The binder covers a broad face of a YgiT-type zinc finger protein from a Spirochaetales bacterium. This surface runs across strands, loops and a helical region, and it mixes exposed hydrophobic side chains with many acidic ones. The binder, an 89-residue miniprotein, meets it with helices 1 and 3 and the loop preceding helix 1.

Target sequence: MMEEILCPHCQVVKTMTLIRQTEIFEEGGKSITYEIEFFRCPDCHEEWEEEAQLDRNLKAAREAYDRL

Starting binder sequence: KKKKNRFFNIKARVERLIDLFKEVLERLKSKKPDDEVEELIEEFIEIVEEFYEAEENSKDWESSLKVSRKFLKKLIKFQAKLVKLIKKN

Here is the predicted structure of the unmutated complex.
Amino acid sequence: MMEEILCPHCQVVKTMTLIRQTEIFEEGGKSITYEIEFFRCPDCHEEWEEEAQLDRNLKAAREAYDRL
Amino acid sequence: KKKKNRFFNIKARVERLIDLFKEVLERLKSKKPDDEVEELIEEFIEIVEEFYEAEENSKDWESSLKVSRKFLKKLIKFQAKLVKLIKKN
Repeated sequence: MMEEILCPHCQVVKTMTLIRQTEIFEEGGKSITYEIEFFRCPDCHEEWEEEAQLDRNLKAAREAYDRL
Repeated sequence: KKKKNRFFNIKARVERLIDLFKEVLERLKSKKPDDEVEELIEEFIEIVEEFYEAEENSKDWESSLKVSRKFLKKLIKFQAKLVKLIKKN
């Protein structure tokens, strides 16, 4: 999936790298993990989320929080 | 204080994006001063003012989360307008 995204740090519209990774959430001695997806600038490593990615990532984070 | 997951860190992400977009808009204004750039600057200023007012009125992290999520989406939509303007030229 190739999208042109403004890297606001580089101030250049470019193709960004799609990253999928596990994020760890720690609360009260418990550790919960969930999967997130975002774009990362290949030059400066600034992170970027599209609206759908933001919604999915926040839903995953909220669900992890609710399991505590 | 401590770096947290995306759920608790969203306000800082909005604030960082505001700073970065400010730099982008300043560059666009100096490079290509026209009505479209000025309209985007006015829209951006309104978004920023609304964000800080709403955050100032939020009293707990749940309220701040709702405000920050709303405004992060507004900034994502705004970025699409910046891309469209940049590519138009």

All structures and changes in binding described here come from computation, and none has been measured. Each variant is made from the current lead, which at first is the starting design, and every replacement is in the binder.

The modeled complex suggests that F8A leaves binding about the same as in the current lead. In helix 1, F8 rests against target F25 and Y65, whereas alanine holds no steady contact. Binder R6 and F7 both gain contact with target L58, which may compensate. F8 stays.

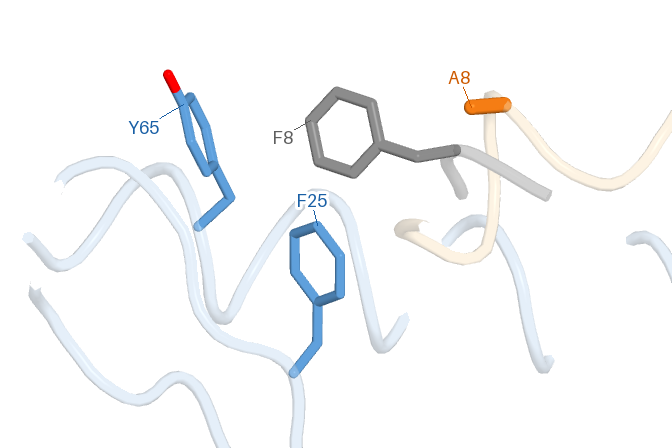
F8A beside target F25 and Y65, with the old side chain in gray, the new one in orange and target residues in blue. Only one of the repeated predictions is pictured each time, with dashes for its possible hydrogen bonds; a bond that most other predictions lack is treated as absent in the text.

With R13F, the binder is predicted to underperform the current lead. This helix 1 position trades a salt bridge to target E49 for contact with target E47 and W48, and binder R6 loses its bridge to E47. A nonpolar ring may be a poor partner for this acidic patch, and the replacement is dropped.

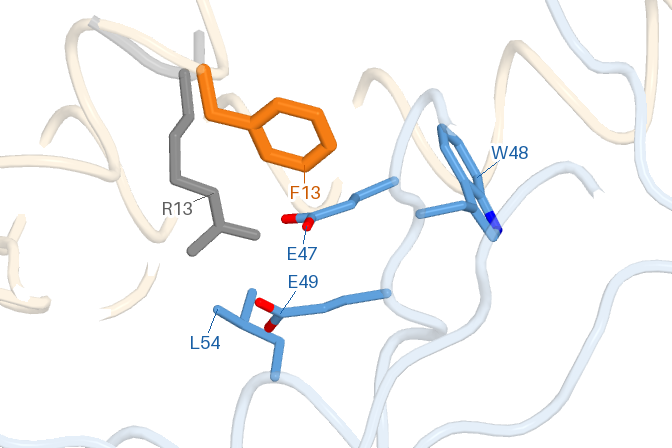
R13F with target E47, W48, E49 and L54.

Computed binding strength for K73N seems lower than for the current lead. From helix 3, K73 forms a salt bridge with target D55. Asparagine, shorter and neutral, only grazes target E51, L54 and D55, so the lost charge pair is the likely cost. Lysine is retained.

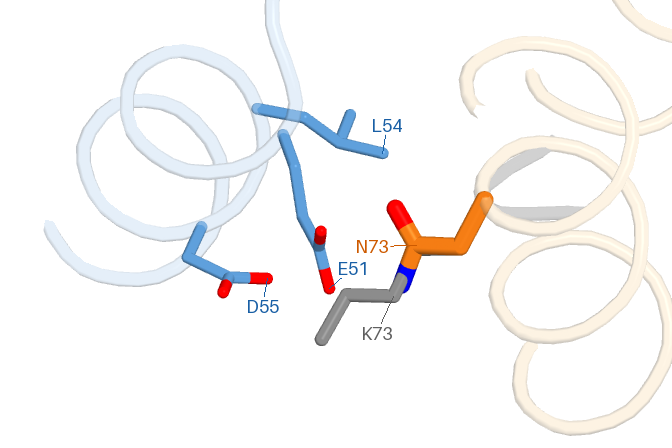
K73N with target E51, L54 and D55.

The predicted affinity of R13H comes out about even with the current lead, so R13 remains. Histidine gives up the bridge to target E49 and scarcely reaches E47. Losing that bridge therefore cannot alone explain R13F; the bulk or nonpolar character of phenylalanine probably matters.

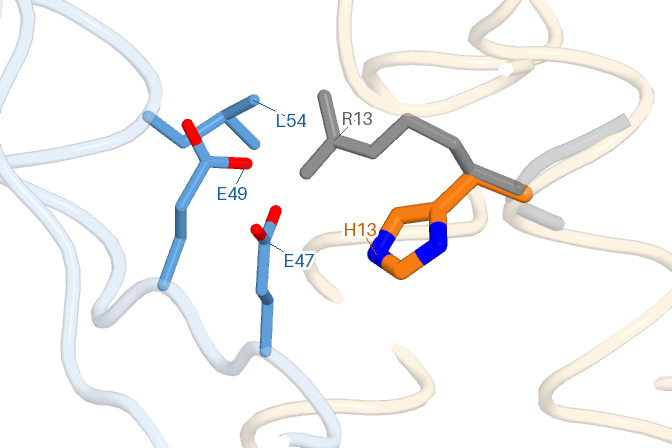
R13H with target E47, E49 and L54.

The replacement N5T makes the modeled hold on the target neither tighter nor looser. In the binder's loop, N5 touches target F25 and hydrogen-bonds to Y34. Threonine keeps the first contact and exchanges the second for packing against target E23, apparently an even trade. It is not adopted.

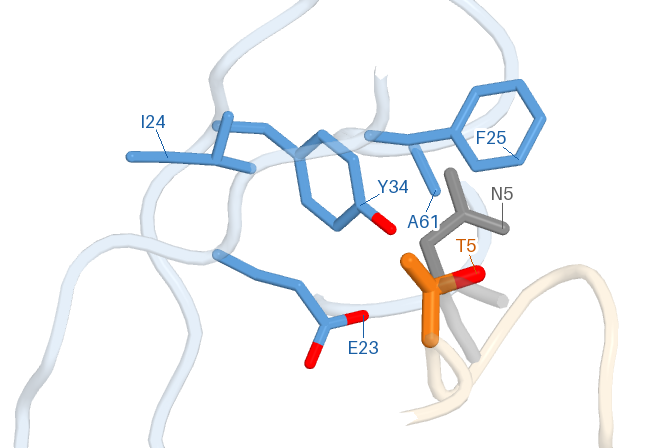
N5T with target E23, I24, F25, Y34 and A61.

Modeling suggests that F21V greatly loosens binding relative to the current lead. F21 extends from helix 1 to target P8 and W48, whose rings offer good partners for an aromatic side chain. Valine makes no lasting contact, and binder V83 and I86 also lose target V13. The ring seems to help seat both helices, and it is kept.

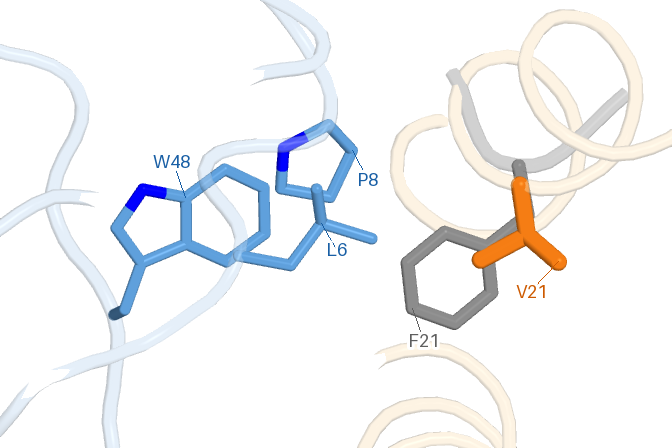
F21V with target L6, P8 and W48.

With A80K, the binder is predicted to outperform the current lead. Alanine at this helix 3 position has no stable partner, but lysine reaches target E3 and E50 and forms salt bridges with both. Pairing with these acidic groups plausibly explains the gain, and the variant becomes the current lead.

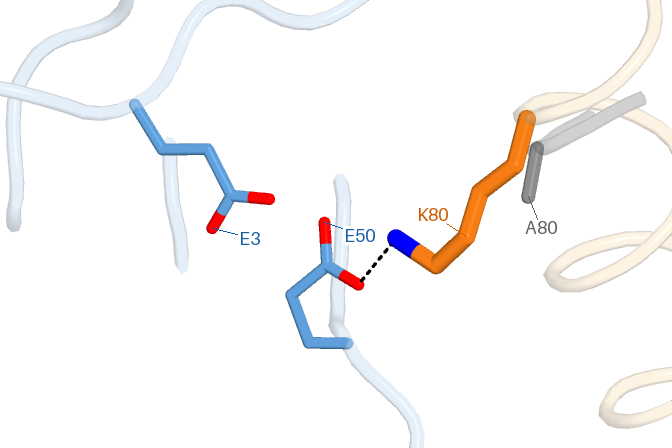
A80K with target E3 and E50.

Expected binding strength for R16Y is about level with the current lead. In helix 1, the salt bridge from R16 to target E46 gives way to a hydrogen bond and packing with the same glutamate. One polar interaction appears to stand in for another, and the lead is unchanged.

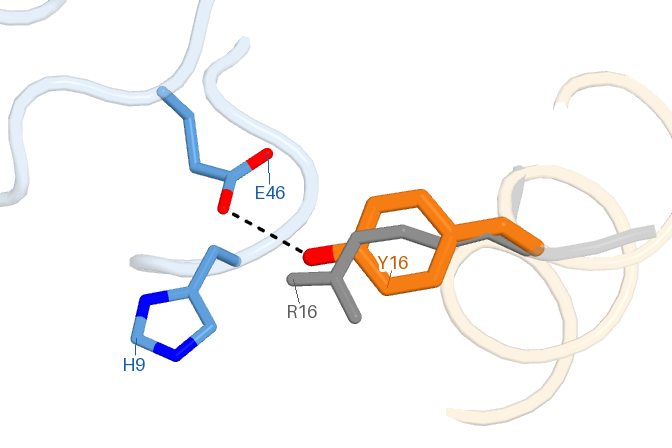
R16Y with target H9 and E46.

The computed affinity of L72M comes out ahead of the current lead. Both side chains lie against target L54 from helix 3, and the only added contact is elsewhere, between binder K87 and target E4. Flexible methionine may fit the leucine more closely, although the contacts do not establish why it helps. L72M is carried forward with A80K.

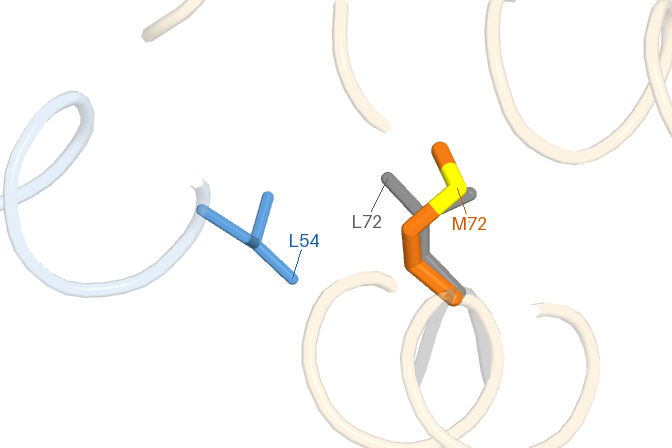
L72M with target L54.

N5S has little effect on the predicted hold on the target. In the current lead, N5 simply touches target F25; serine does likewise and adds hydrogen bonds to target E23 and Y34. Such bonds may yield little when they merely replace bonds to water. N5 stays.

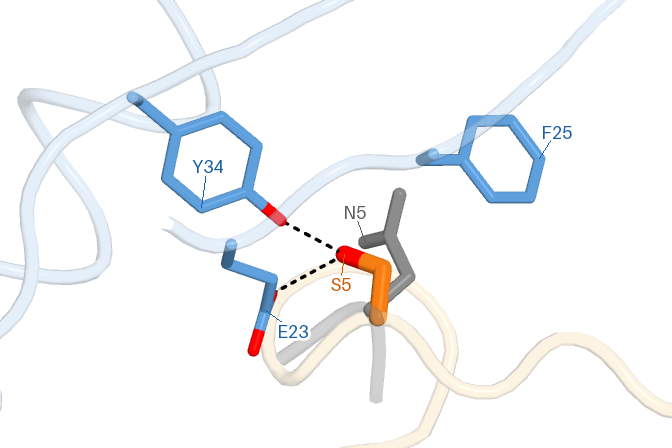
N5S with target E23, F25 and Y34.

The modeled complex indicates that E23Y weakens binding compared with the current lead. The binder's E23, in helix 1, only brushes target Q11, while tyrosine settles against it. However, binder F7, L20 and V24 lose contact with target Y65, H9 and P8, respectively. The larger ring may shift the helix, and the variant is set aside.

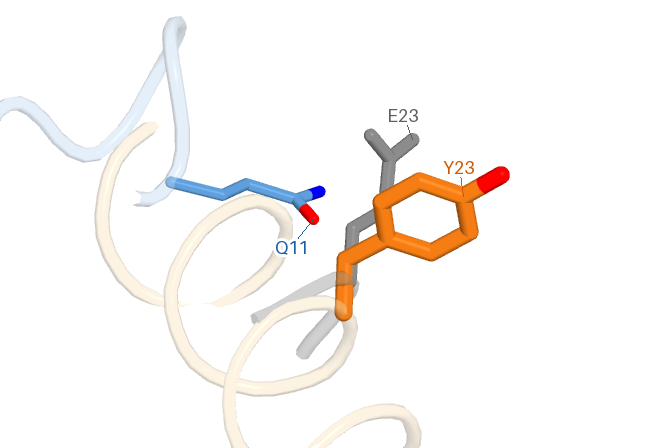
Binder replacement E23Y with target Q11.

With L17A, the binder is expected to perform like the current lead. L17, in helix 1, contacts target P8 and W48, and alanine retains only W48. Binder I76 gains target L54 while K73 and K77 lose contacts. The full leucine side chain seems dispensable, though it remains in the lead.

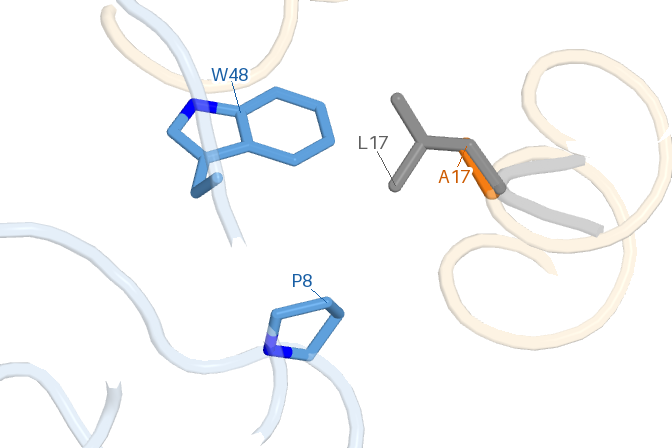
L17A with target P8 and W48.

Predicted binding strength for F8G seems on a par with the current lead. Like alanine, glycine gives up target F25 and Y65, and it also tends to destabilize helices. That both are tolerated suggests this aromatic contact contributes little overall. The lead keeps F8.

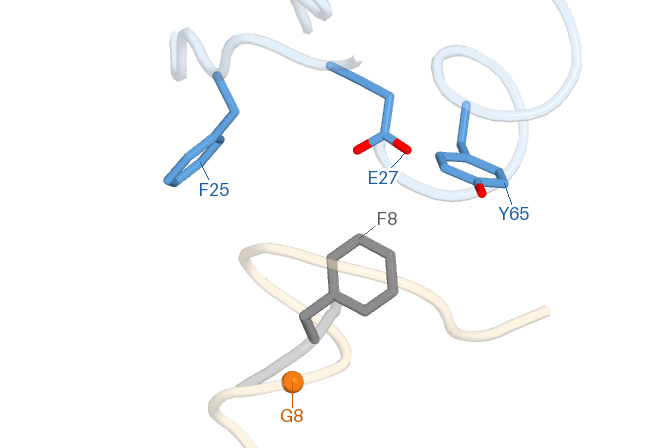
F8G with target F25, E27 and Y65.

Set against the current lead, the modeled affinity of R6M comes out roughly even. At the start of helix 1, methionine forfeits arginine's salt bridges to target E23, E47 and E49, but preserves the backbone hydrogen bond to E23 and packing with I36, F38 and E49. A new bridge from binder K4 to target E47 may offset some of the loss. R6 is retained.

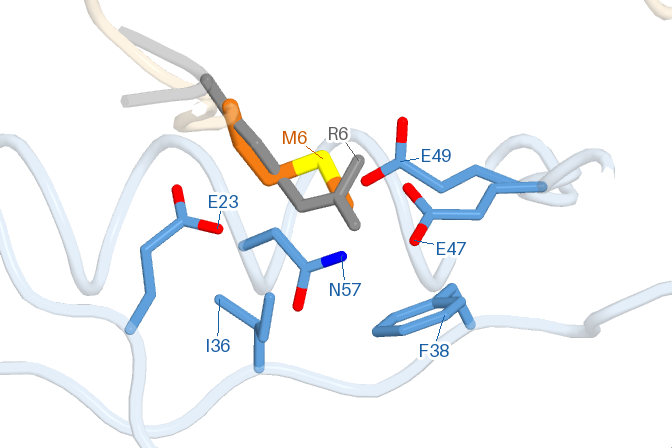
R6M with target E23, I36, F38, E47, E49 and N57.

N5H leaves the computed hold on the target essentially where it is, and is not taken up. Histidine leans on target F25 as asparagine does. Together with threonine and serine, it suggests that this loop position accepts varied polar side chains.

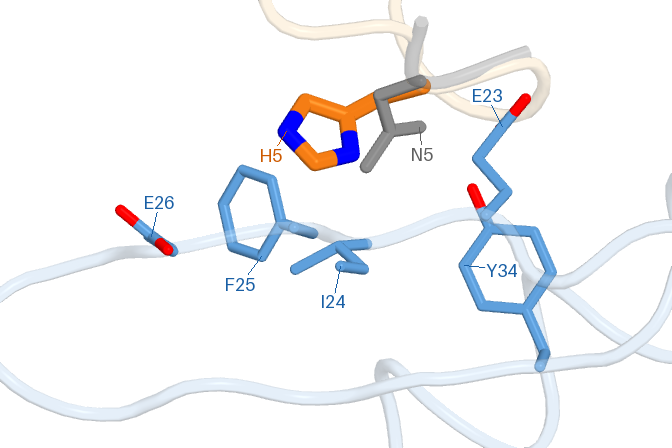
N5H with target E23, I24, F25, E26 and Y34.

The model suggests that Q79L loosens binding sharply versus the current lead. Both residues contact target L6 and W48 from helix 3, so their immediate partners do not explain the drop. Elsewhere, binder L17 loses target P8, binder K73 loses target E51, and binder I86 moves from target V13 to L6. Branched leucine may alter how the helices sit, or glutamine's amide may matter in itself. Q79 stays.

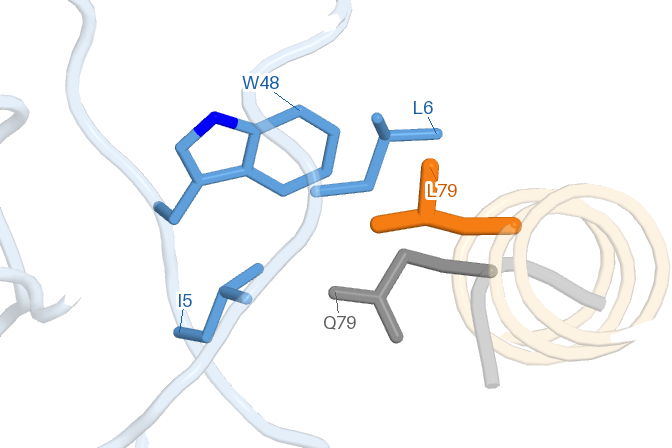
Q79L with target I5, L6 and W48.

With L20S, the binder is predicted to do better than the current lead. In helix 1, L20 lies against P8 and H9 of a target loop; serine still touches P8 and hydrogen-bonds to its backbone. Binder E23 gains a hydrogen bond to target Q11, and binder F21 shifts from target P8 to L6. A small hydroxyl side chain may suit the exposed backbone well enough to outweigh the contacts lost elsewhere. The replacement is kept.

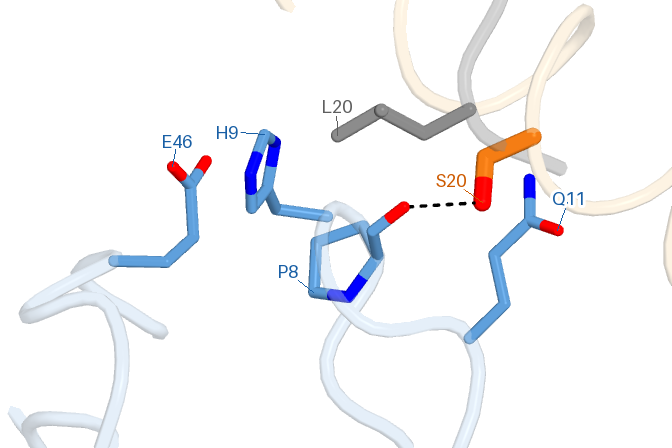
L20S with target P8, H9, Q11 and E46.

The best design overall is A80K+L72M+L20S. It is predicted to bind far better than the starting design, and its interface is modeled with confidence.

Final binder sequence: KKKKNRFFNIKARVERLIDSFKEVLERLKSKKPDDEVEELIEEFIEIVEEFYEAEENSKDWESSLKVSRKFMKKLIKFQKKLVKLIKKN

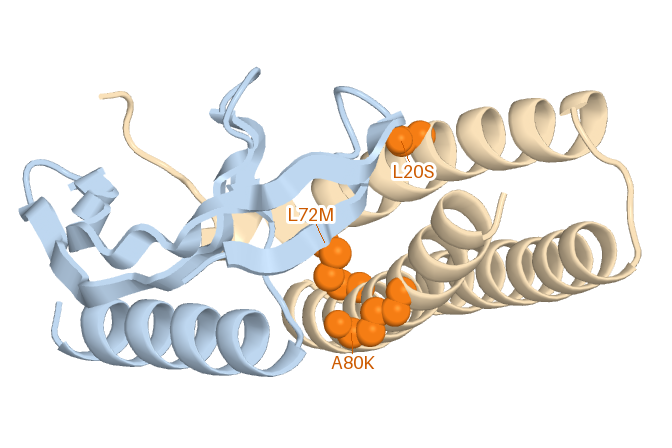
The final complex, with the target in pale blue, the binder in pale orange and the side chains changed by A80K+L72M+L20S as orange spheres.

The predictions favor a binder that meets target L6 and W48 with a large aromatic residue at position 21 and glutamine at 79. Valine at the first or leucine at the second brings the largest predicted losses, so hydrophobicity alone appears insufficient there. Along helix 3, the preferred residues are lysines at 73 and 80, facing target D55 and E50, and methionine at 72 against target L54. On helix 1, a small hydrogen-bond donor at 20 suits the backbone of target P8.

Binder positions 5, 6, 8, 16 and 17 tolerate the single replacements tried, even where contacts disappear. The predictions disfavor phenylalanine at binder position 13, tyrosine at 23 and a short, neutral side chain at 73. What they reward is a preserved fit around target W48, with positive charges and hydrogen bonds placed to match the surrounding surface.